Engineer: The target is a DUF488 family protein from a Chloroflexota bacterium: MKLTVSNLLEIPDIASLRVLVARKWPGLRAKEEVDQWDPDLAASAELSHLLTSKRISESKFVEQYRKELESNYSLVPWLAAIANNSGLTLVFDPSDPTTEVCVKILAEQVSVSSS

The starting antibody Fv, numbered sequentially along each chain, with its residues prefixed H: or L: and the target's left unprefixed, is: VH: DVQLQESGPSLVKPSQTLSLTCSVTGDTKGLPFWSWIRKFPGNRLEYMGFVYLKGFSDYNPSLKSRISITRDTSKNQYYLDLNSVTTEDTATYYCANLSKGYWGQGTLVTVSA VL: DIVLTQSPATLSVTPGNSVSLSCRASQSISRKLHWYQQKSHESPRLLIKYASELLSGIPSRFSGSGSGTDFTLSINSVETEDFGMYFCQQVAEANLTFGGGTKLEIK

Structure prediction before any mutation:
């Protein structure tokens, strides 16, 4: 299985599908750096706001994000299939630090699903 | 608003390849997975597989030896090819985005001599 | 493959009465089960995600429950527009599977 997590600004030159995990499209730079944008993988605006405004801890954010992620049926097993066959790079947008937390949790979930 | 429409032949002979097209209209940005599902006489639904933006596909293991699901990146179209069909492949074929619950209207394909 | 067994195969009900439809999985799938409605000559319509999450626009008389292997779709006070086929679908594996369906028909 080829599964990588990368910063949008520092994507390595590797042969894999580059999927942006962000709720909002960050503009022209991302068009050339990623193959696909999948906003449903990112935390909701409400949950992201709670974390950035410091109204919840990171551990509570992770707990709620896992619940949100599970509402996307078939997504995680399909990502594992991609990672096993073509390779997968999960890309976060550093201008939204909640996206880095999301891709780390998502990478963990994809790794468990591929076994 | 996203809409899906299946097209292709309604009659295919045994041993031939069944080929269908899914045409998608509307804004598909951020919708990377597209699937084919079929419904047999007797109302049994079967998931066939999906395609992802760069043409990566994954299939129901029961069909893997004779199925291909592909995308034309210059069009908003997805294709199903099912080789070596038999009368047991008679079904209504749907294309769908299962993450959002978008389904085409379905197209009945009859496999008959 | 994860096999979903729906029962009963056919359920006859007088409008205004309540019904429950069963779906049983061959192995635990947690809450990773969806419910669809399909009326004659229509495409499947997603009603419930993850066992109990009712989609926007679906009437509140629909509800879902269950976890693990046993799941129930309930319709409180059936209306004439509710007649048709109901399917469960598991989303625990990449190879998605559907139940055999329950036909809800007028008594």
């Amino acid at each position: 299985m080829k599964l990588t997590v990368s910063n949008l600004l520092e994507i390595p030159d590797i042969a894999s599908l580059r999927v942006l995990v962000a709720r909002k499209w960050p503009g022209l730079r991302a068009k050339e750096e990623v193959d696909q944008w999948d906003p449903d993988l990112a935390a909701s605006a409400e949950l992201s706001h709670l974390l950035t405004s410091k109204r919840i801890s990171e551990s509570k954010f992770v707990e709620q994000y896992r619940k949100e992620l599970e509402s996307n049926y078939s997504l995680v097993p399909w990502l594992a299939a991609i990672a096993n066959n073509s390779g997968l790079t999960l890309v976060f947008d550093p201008s939204d630090p909640t996206t880095e937390v999301c891709v780390k949790i998502l990478a963990e979930q994809v790794s468990v699903s591929s076994s | 608003d996203v809409q899906l429409q299946e097209s292709g032949p309604s009659l295919v002979k045994p041993s031939q390849t069944l080929s269908l097209t899914c045409s998608v209209t509307g804004d598909t940005k951020g919708l990377p997975f597209w699937s084919w599902i079929r419904k047999f006489p007797g109302n049994r639904l079967e998931y066939m597989g999906f395609v992802y933006l760069k043409g990566f596909s994954d299939y129901n293991p029961s069909l893997k030896s004779r199925i291909s699901i592909t995308r034309d990146t210059s069009k908003n179209q997805y294709y199903l090819d099912l080789n070596s069909v038999t009368t047991e492949d008679t079904a209504t074929y749907y294309c769908a985005n299962l993450s959002k619950g978008y389904w085409g209207q379905g197209t009945l394909v009859t496999v008959s001599a | 493959d994860i096999v979903l067994t729906q029962s009963p195969a056919t359920l006859s009900v007088t409008p205004g009465n309540s019904v429950s439809l069963s779906c049983r999985a061959s192995q635990s799938i947690s809450r990773k089960l969806h419910w669809y409605q399909q009326k004659s000559h229509e495409s499947p319509r997603l009603l419930i995600k993850y066992a109990s999450e009712l989609l926007s626009g679906i009437p509140s008389r629909f509800s879902g429950s269950g976890s693990g292997t046993d799941f129930t779709l309930s319709i409180n006070s059936v209306e004439t527009e509710d007649f048709g086929m109901y399917f469960c679908q598991q989303v625990a594996e990449a190879n998605l599977t559907f139940g055999g369906g329950t036909k809800l028909e007028i008594k």

Analyst: Every structure and binding effect here is computed, and none is measured.

Engineer: Claim: the H:F33W plus H:F50L variant is a better predicted binder than the start. Agree or disagree?

Analyst: Disagree; it is predicted to bind far worse, with no reliable placement on the target. Originally, H:F33 in CDR-H1 nestles against L75, W78, L79 and I82, while H:F50 in CDR-H2 meets W78. Tryptophan may crowd this greasy patch and leucine may cover it poorly, but the effects can't be separated.

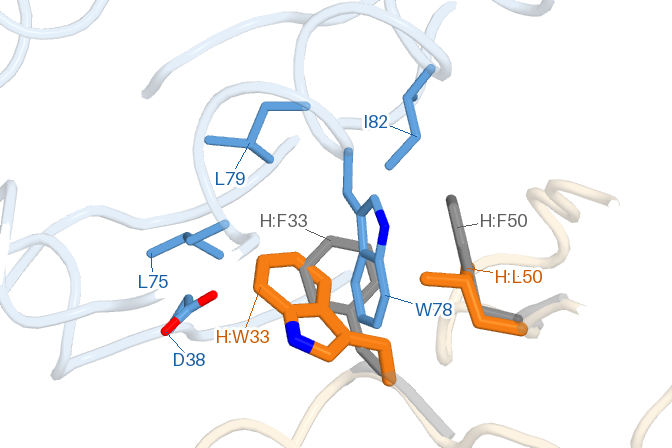
H:F33W and H:F50L overlaid on the earlier pose near L75, W78 and I82, with old side chains gray, new ones orange and target residues blue. Only one of the repeated predictions is pictured each time, with dashes for its possible hydrogen bonds; the description keeps to bonds found in a majority of the models.

Engineer: Would H:F33Y with H:S35L be expected to bind less well than the running best?

Analyst: Yes, weaker binding is predicted. H:Y33 hydrogen-bonds to D38 and keeps L75 and W78, but gives up L79 and I82. H:L35 reaches W78, which serine only grazed, while framework H:Y47 loses it. The new bond may not repay the lost hydrophobic contact.

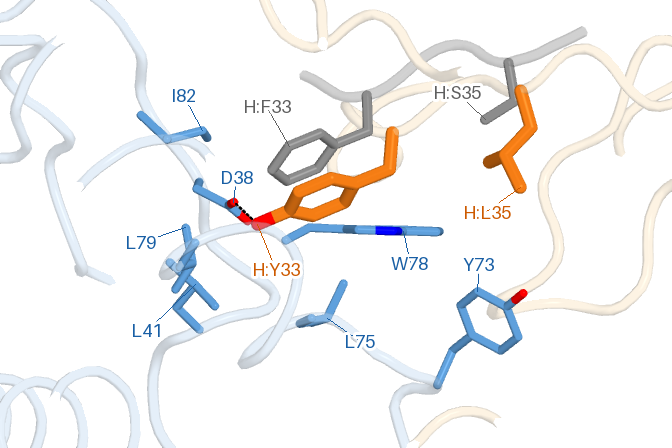
H:F33Y and H:S35L beside D38, L75, W78, L79 and I82.

Engineer: Does H:F50I with L:A94F help or hurt?

Analyst: It hurts badly in the prediction, and no dependable complex emerges. H:F50 loses the ring that met W78. L:A94 in CDR-L3 had touched P77 and made a backbone hydrogen bond to W78, so phenylalanine may be too bulky there.

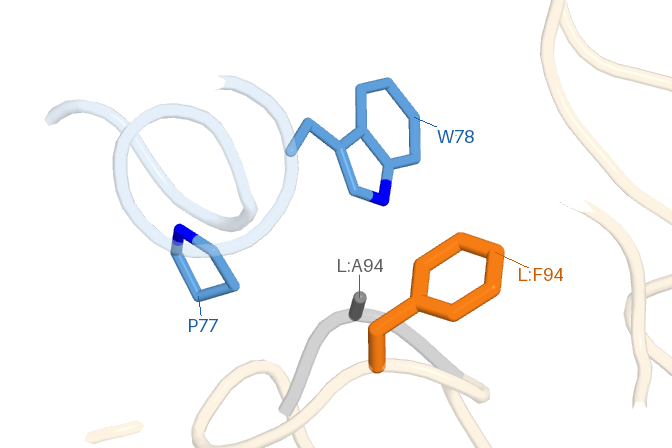
L:A94F overlaid on the earlier pose beside P77 and W78.

Engineer: Is L:L96Y predicted to bind worse than the running best?

Analyst: Yes, far worse by prediction, and its position on the target is uncertain. L:L96 in CDR-L3 lies against W78. This mutation comes alone, suggesting that a larger, rigid ring with a hydroxyl doesn't fit there.

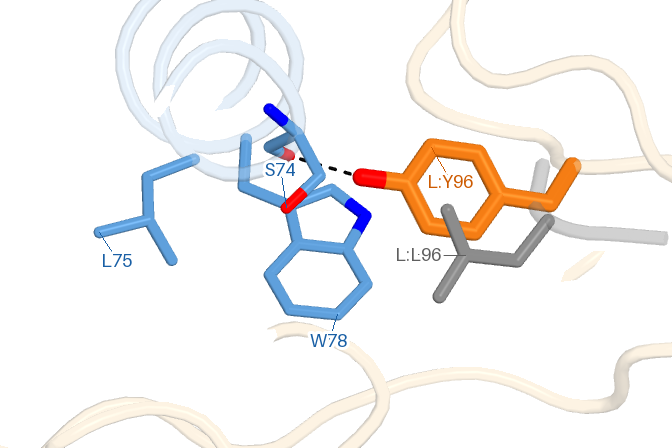
L:L96Y beside S74, L75 and W78.

Engineer: Say what H:S35Y with L:V91Y does to the interaction.

Analyst: It is predicted to loosen it. H:Y35 meets W78, and position L:91 extends from Y73 alone to N72 and S74, with hydrogen bonds to S74 and the E70 backbone. However, H:Y47 loses W78 and L:Y50 loses Y73. The added rings seem to displace existing partners.

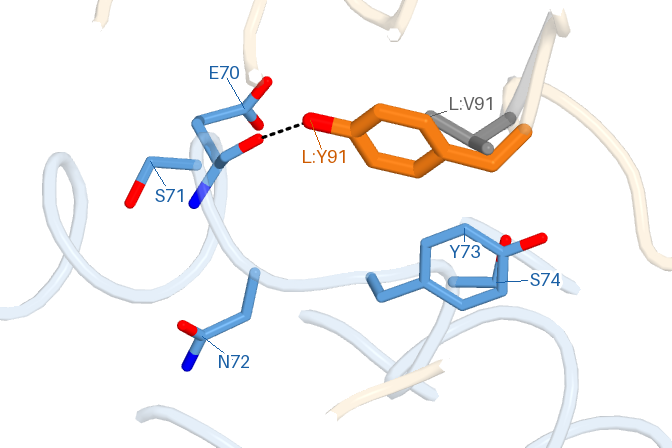
L:V91Y beside E70, N72, Y73 and S74.

Engineer: Where does H:P32S stand relative to the running best?

Analyst: Ahead in predicted binding, so it becomes the running best. The CDR-H1 proline rested against Q36 and D38, whereas serine hydrogen-bonds to D38. A small donor plausibly suits that carboxylate better than proline, which has none to offer. H:F56 also picks up S86.

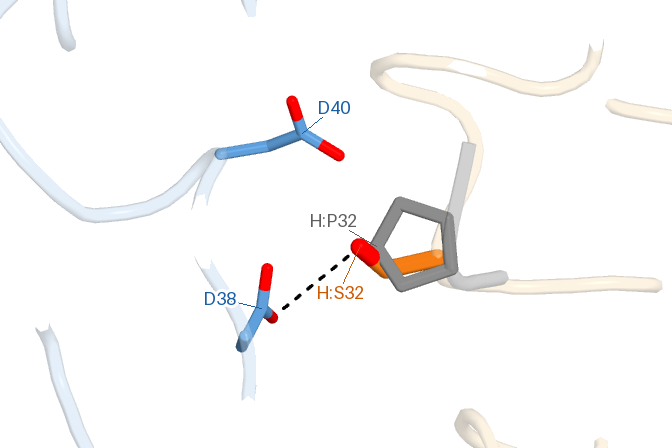
H:P32S near D38 and D40, with the old binder overlaid on the new pose.

Engineer: Claim: adding H:S32R and H:F33A makes a better predicted binder. Agree or disagree?

Analyst: Disagree; predicted binding is far worse. Arginine trades the D38 hydrogen bond for one to the W37 backbone, forming no salt bridge despite touching D38. Alanine keeps only W78, abandoning L75, L79 and I82. L:E53 also comes near the like-charged E70. Any of these could contribute.

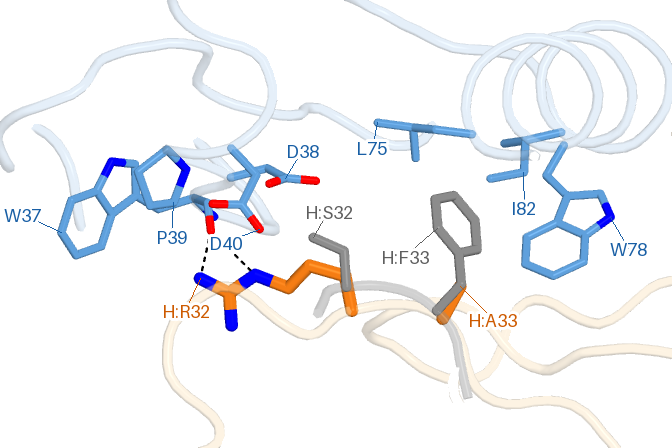
H:S32R and H:F33A beside W37, D38, L75, W78 and I82.

Engineer: Would L:V91S with L:E93S be expected to bind less well?

Analyst: No; better binding is predicted, and both are carried forward. In the running best, L:V91 only skims Y73, S74 and P77. Serine settles against Y73 and hydrogen-bonds to its backbone, while framework L:Y36 gains a bond to Y73 too. Position L:93 just brushes P77 either way. The contacts point toward L:S91, though neither mutation is isolated.

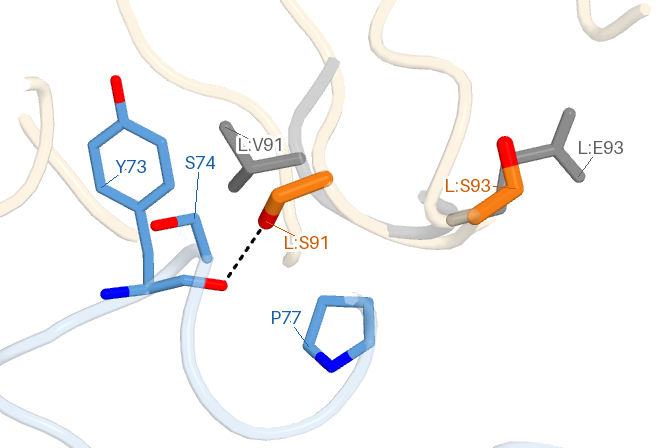
L:V91S and L:E93S beside Y73, S74 and P77.

Engineer: Does H:Y52N help or hurt?

Analyst: It is predicted to hurt greatly. The CDR-H2 tyrosine touches L17, D38 and I82 and hydrogen-bonds to D38. Asparagine offers only a bond to Q36, and H:F33 and H:F50 lose hydrophobic contacts as well. This site appears to need a ring spanning the greasy residues with a polar tip for the acid.

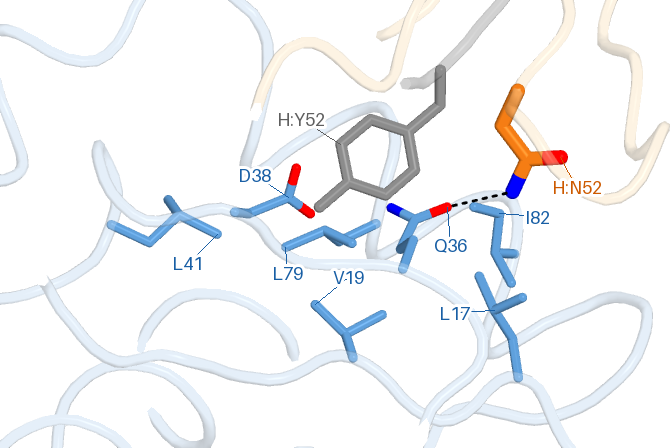
H:Y52N beside L17, Q36, D38 and I82.

Engineer: Is H:S32Y with H:F50L predicted to bind worse than the running best?

Analyst: Yes, the prediction is worse. H:S32 now hydrogen-bonds to both D38 and D40, and tyrosine replaces those bonds with simple contact at Q36 and D38. H:L50 keeps W78 but loses I82. Since a complex still forms in the model, H:F50L alone probably doesn't explain the first trial's collapse.

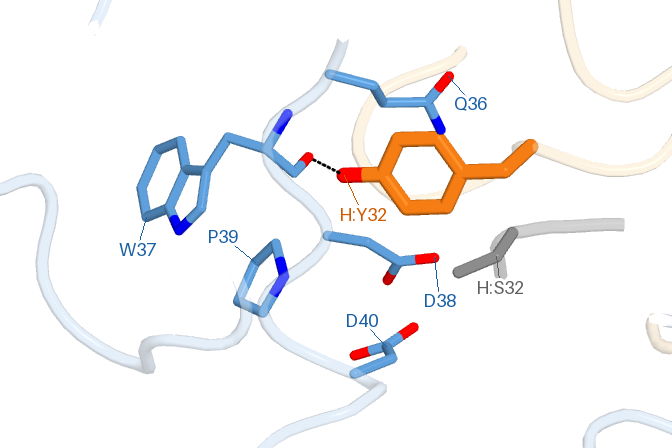
H:S32Y beside Q36, D38 and D40.

Engineer: Say what H:G30T with H:F33V does to the interaction.

Analyst: It loosens it sharply in the prediction. Threonine loses the backbone hydrogen bond that H:G30 made to D40. Valine retains L75 and W78 but falls short of L79 and I82. H:Y52 gains L75 and L79, apparently without making up the loss.

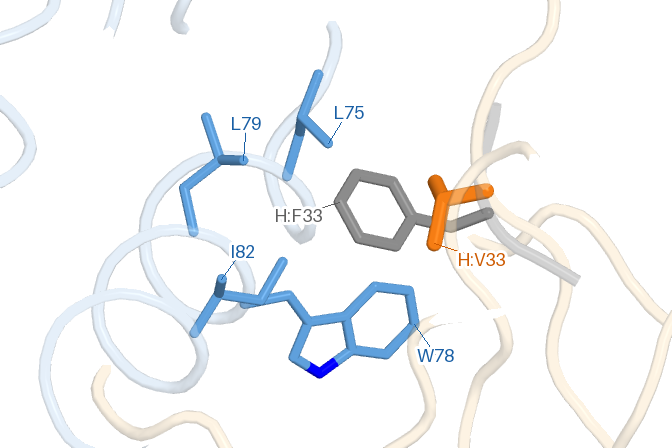
H:F33V beside L75, W78, L79 and I82.

Engineer: Where does H:K54R stand?

Analyst: Level with the running best in predicted binding, so it isn't kept. The CDR-H2 lysine touches Q36 and bonds to it through its own backbone, while arginine hardly reaches it. Those contacts seem to count for little here.

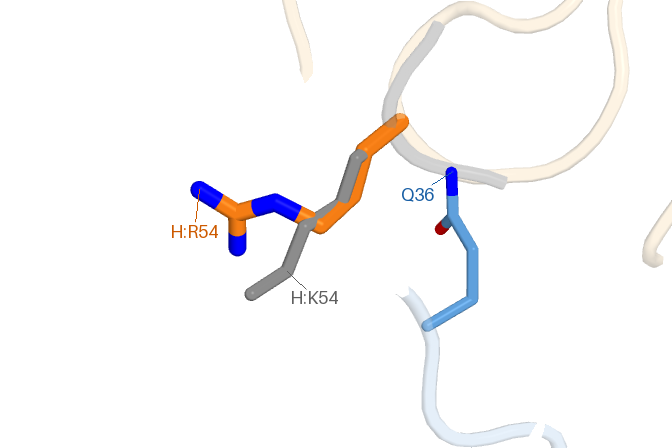
H:K54R beside Q36.

Engineer: Claim: H:G55N with L:Y50R makes a better predicted binder. Agree or disagree?

Analyst: Disagree; it is expected to bind worse. In CDR-L2, arginine keeps the hydrogen bond to the E70 backbone and adds a salt bridge to E70, but loses Y73. H:N55 finds no lasting partner where glycine grazed Q36, and its neighbor H:F56 loses I82. An exposed charge pair may be poor compensation for those aromatic contacts.

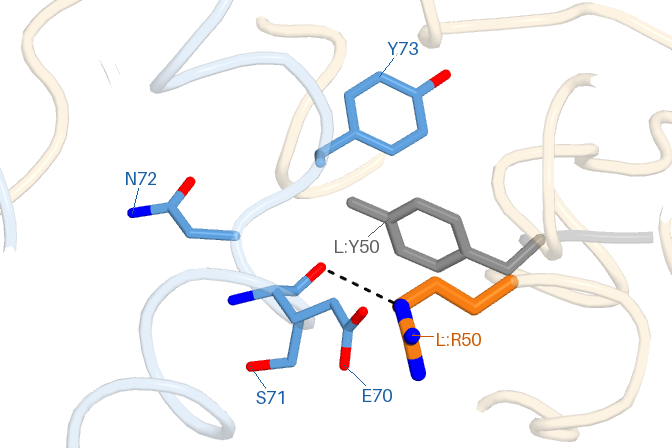
L:Y50R beside E70, S71, N72 and Y73.

Engineer: Would H:L53Y with H:L98E be expected to bind less well?

Analyst: No, comparable binding is predicted, and the running best stays. Tyrosine touches Q36 and D38 just as leucine did. In CDR-H3, glutamate largely gives up W78, but H:S99 and L:L46 gain Y73 and H:K100 gains N72, perhaps balancing it.

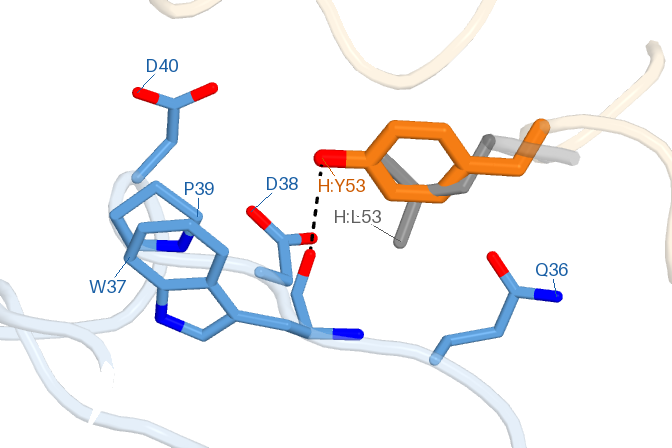
H:L53Y beside Q36 and D38.

Engineer: Does H:F50I with L:Q89S help or hurt?

Analyst: It hurts severely by prediction, leaving no trustworthy binding mode. H:F50 had covered W78 and I82, and L:Q89 in CDR-L3 had touched and hydrogen-bonded to Y73, probably beyond serine's reach. Both H:F50I variants lose a clear pose, which casts suspicion on the branched isoleucine, though each carries another mutation.

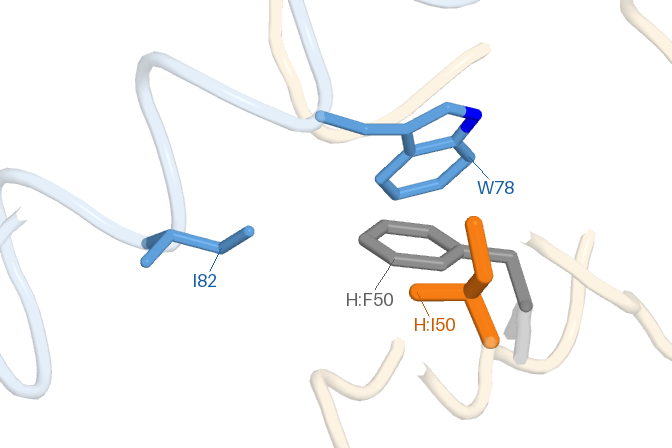
H:F50I beside W78 and I82.

Engineer: Is H:K54S with L:A92V expected to bind worse than the running best?

Analyst: No, it is predicted to bind better, and both are kept. H:S54 preserves the Q36 contact and backbone hydrogen bond, and adds L17. L:V92 lightly brushes P77 and S113, where alanine had no regular partner. H:F50 and H:F56 gain A81 while losing I82 and L17 respectively. The shorter side chain may let CDR-H2 resettle, but the credit can't be assigned.

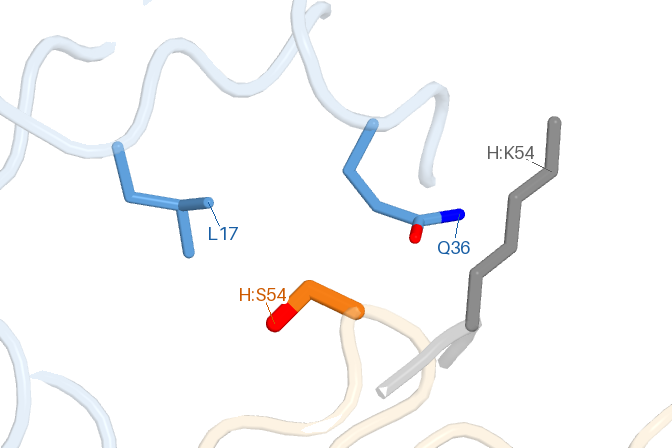
H:K54S beside L17 and Q36.

Engineer: Say what H:S54N with L:S91G does to the interaction.

Analyst: The model has it loosening. Asparagine keeps L17 and the backbone bond but otherwise lies less closely against Q36. Glycine nearly loses Y73, and L:Y50 lets go of it too. Thinner coverage of that ring is a plausible cause.

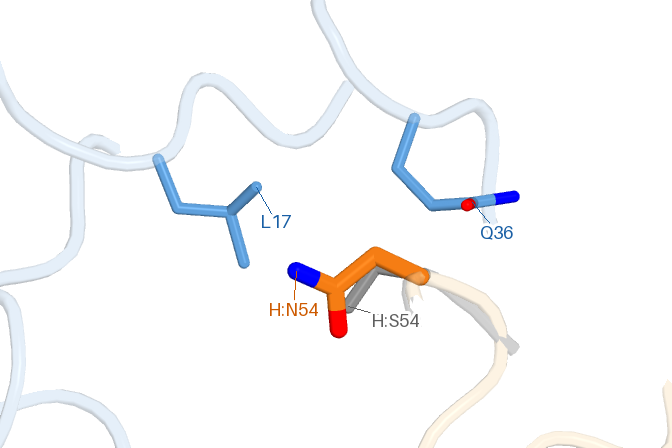
H:S54N beside L17 and Q36.

Engineer: Where does H:Y52A with H:S54F stand?

Analyst: Far behind the running best in predicted binding. Alanine gives up L17, Q36 and the D38 hydrogen bond, and scarcely reaches I82. H:F54 covers L17, Q36 and I82, but loses the backbone bond to Q36 and offers D38 nothing. As with H:Y52N, removing the tyrosine looks costly, and a neighboring ring doesn't rescue it.

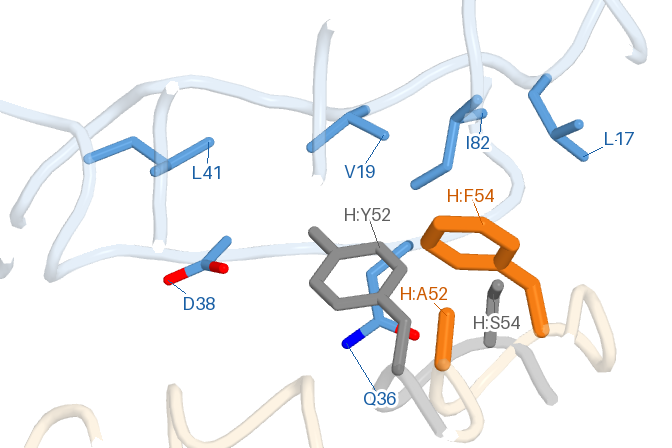
H:Y52A and H:S54F beside L17, Q36, D38 and I82.

Engineer: Which design comes out best overall?

Analyst: The one carrying H:P32S, H:K54S, L:V91S, L:A92V and L:E93S. It is predicted to bind far better than the start, with a confidently modelled interface: VH: DVQLQESGPSLVKPSQTLSLTCSVTGDTKGLSFWSWIRKFPGNRLEYMGFVYLSGFSDYNPSLKSRISITRDTSKNQYYLDLNSVTTEDTATYYCANLSKGYWGQGTLVTVSA VL: DIVLTQSPATLSVTPGNSVSLSCRASQSISRKLHWYQQKSHESPRLLIKYASELLSGIPSRFSGSGSGTDFTLSINSVETEDFGMYFCQQSVSANLTFGGGTKLEIK

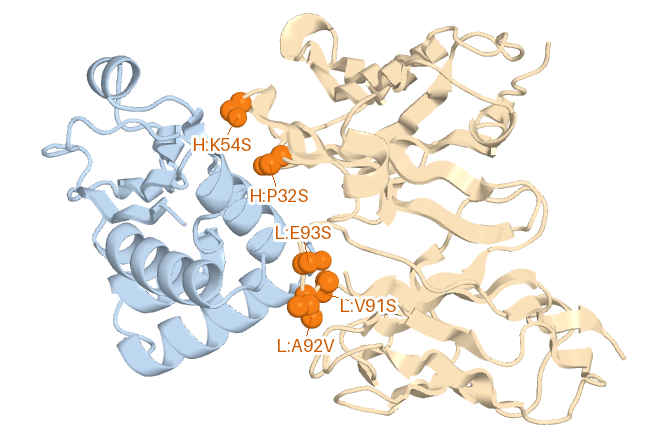
The final complex, with the target pale blue, the binder pale orange and side chains that differ from the start as orange spheres.

Engineer: What does this target want from a binder?

Analyst: The predictions favor close hydrophobic cover around W78, with phenylalanine at H:33 reaching L75, L79 and I82, phenylalanine at H:50, and leucine at L:96. At D38 they favor hydrogen-bond donors: a small serine at H:32, and tyrosine at H:52, whose ring also spans L17 and I82. Around Y73 they favor the ring of L:Y50, hydrogen bonds from L:Y36 and L:Q89, and a compact serine at L:91. Serine at H:54 also appears to suit L17 and Q36.

They disfavor extra bulk at L:96, and probably at H:32, H:35, L:91 and L:94, as well as removing the rings at H:33, H:50, H:52 or L:50. Only the conclusions for H:P32S, H:Y52N and L:L96Y rest on single mutations, so the others are less certain. Throughout, a new hydrogen bond or salt bridge is unlikely to pay when it costs an aromatic contact.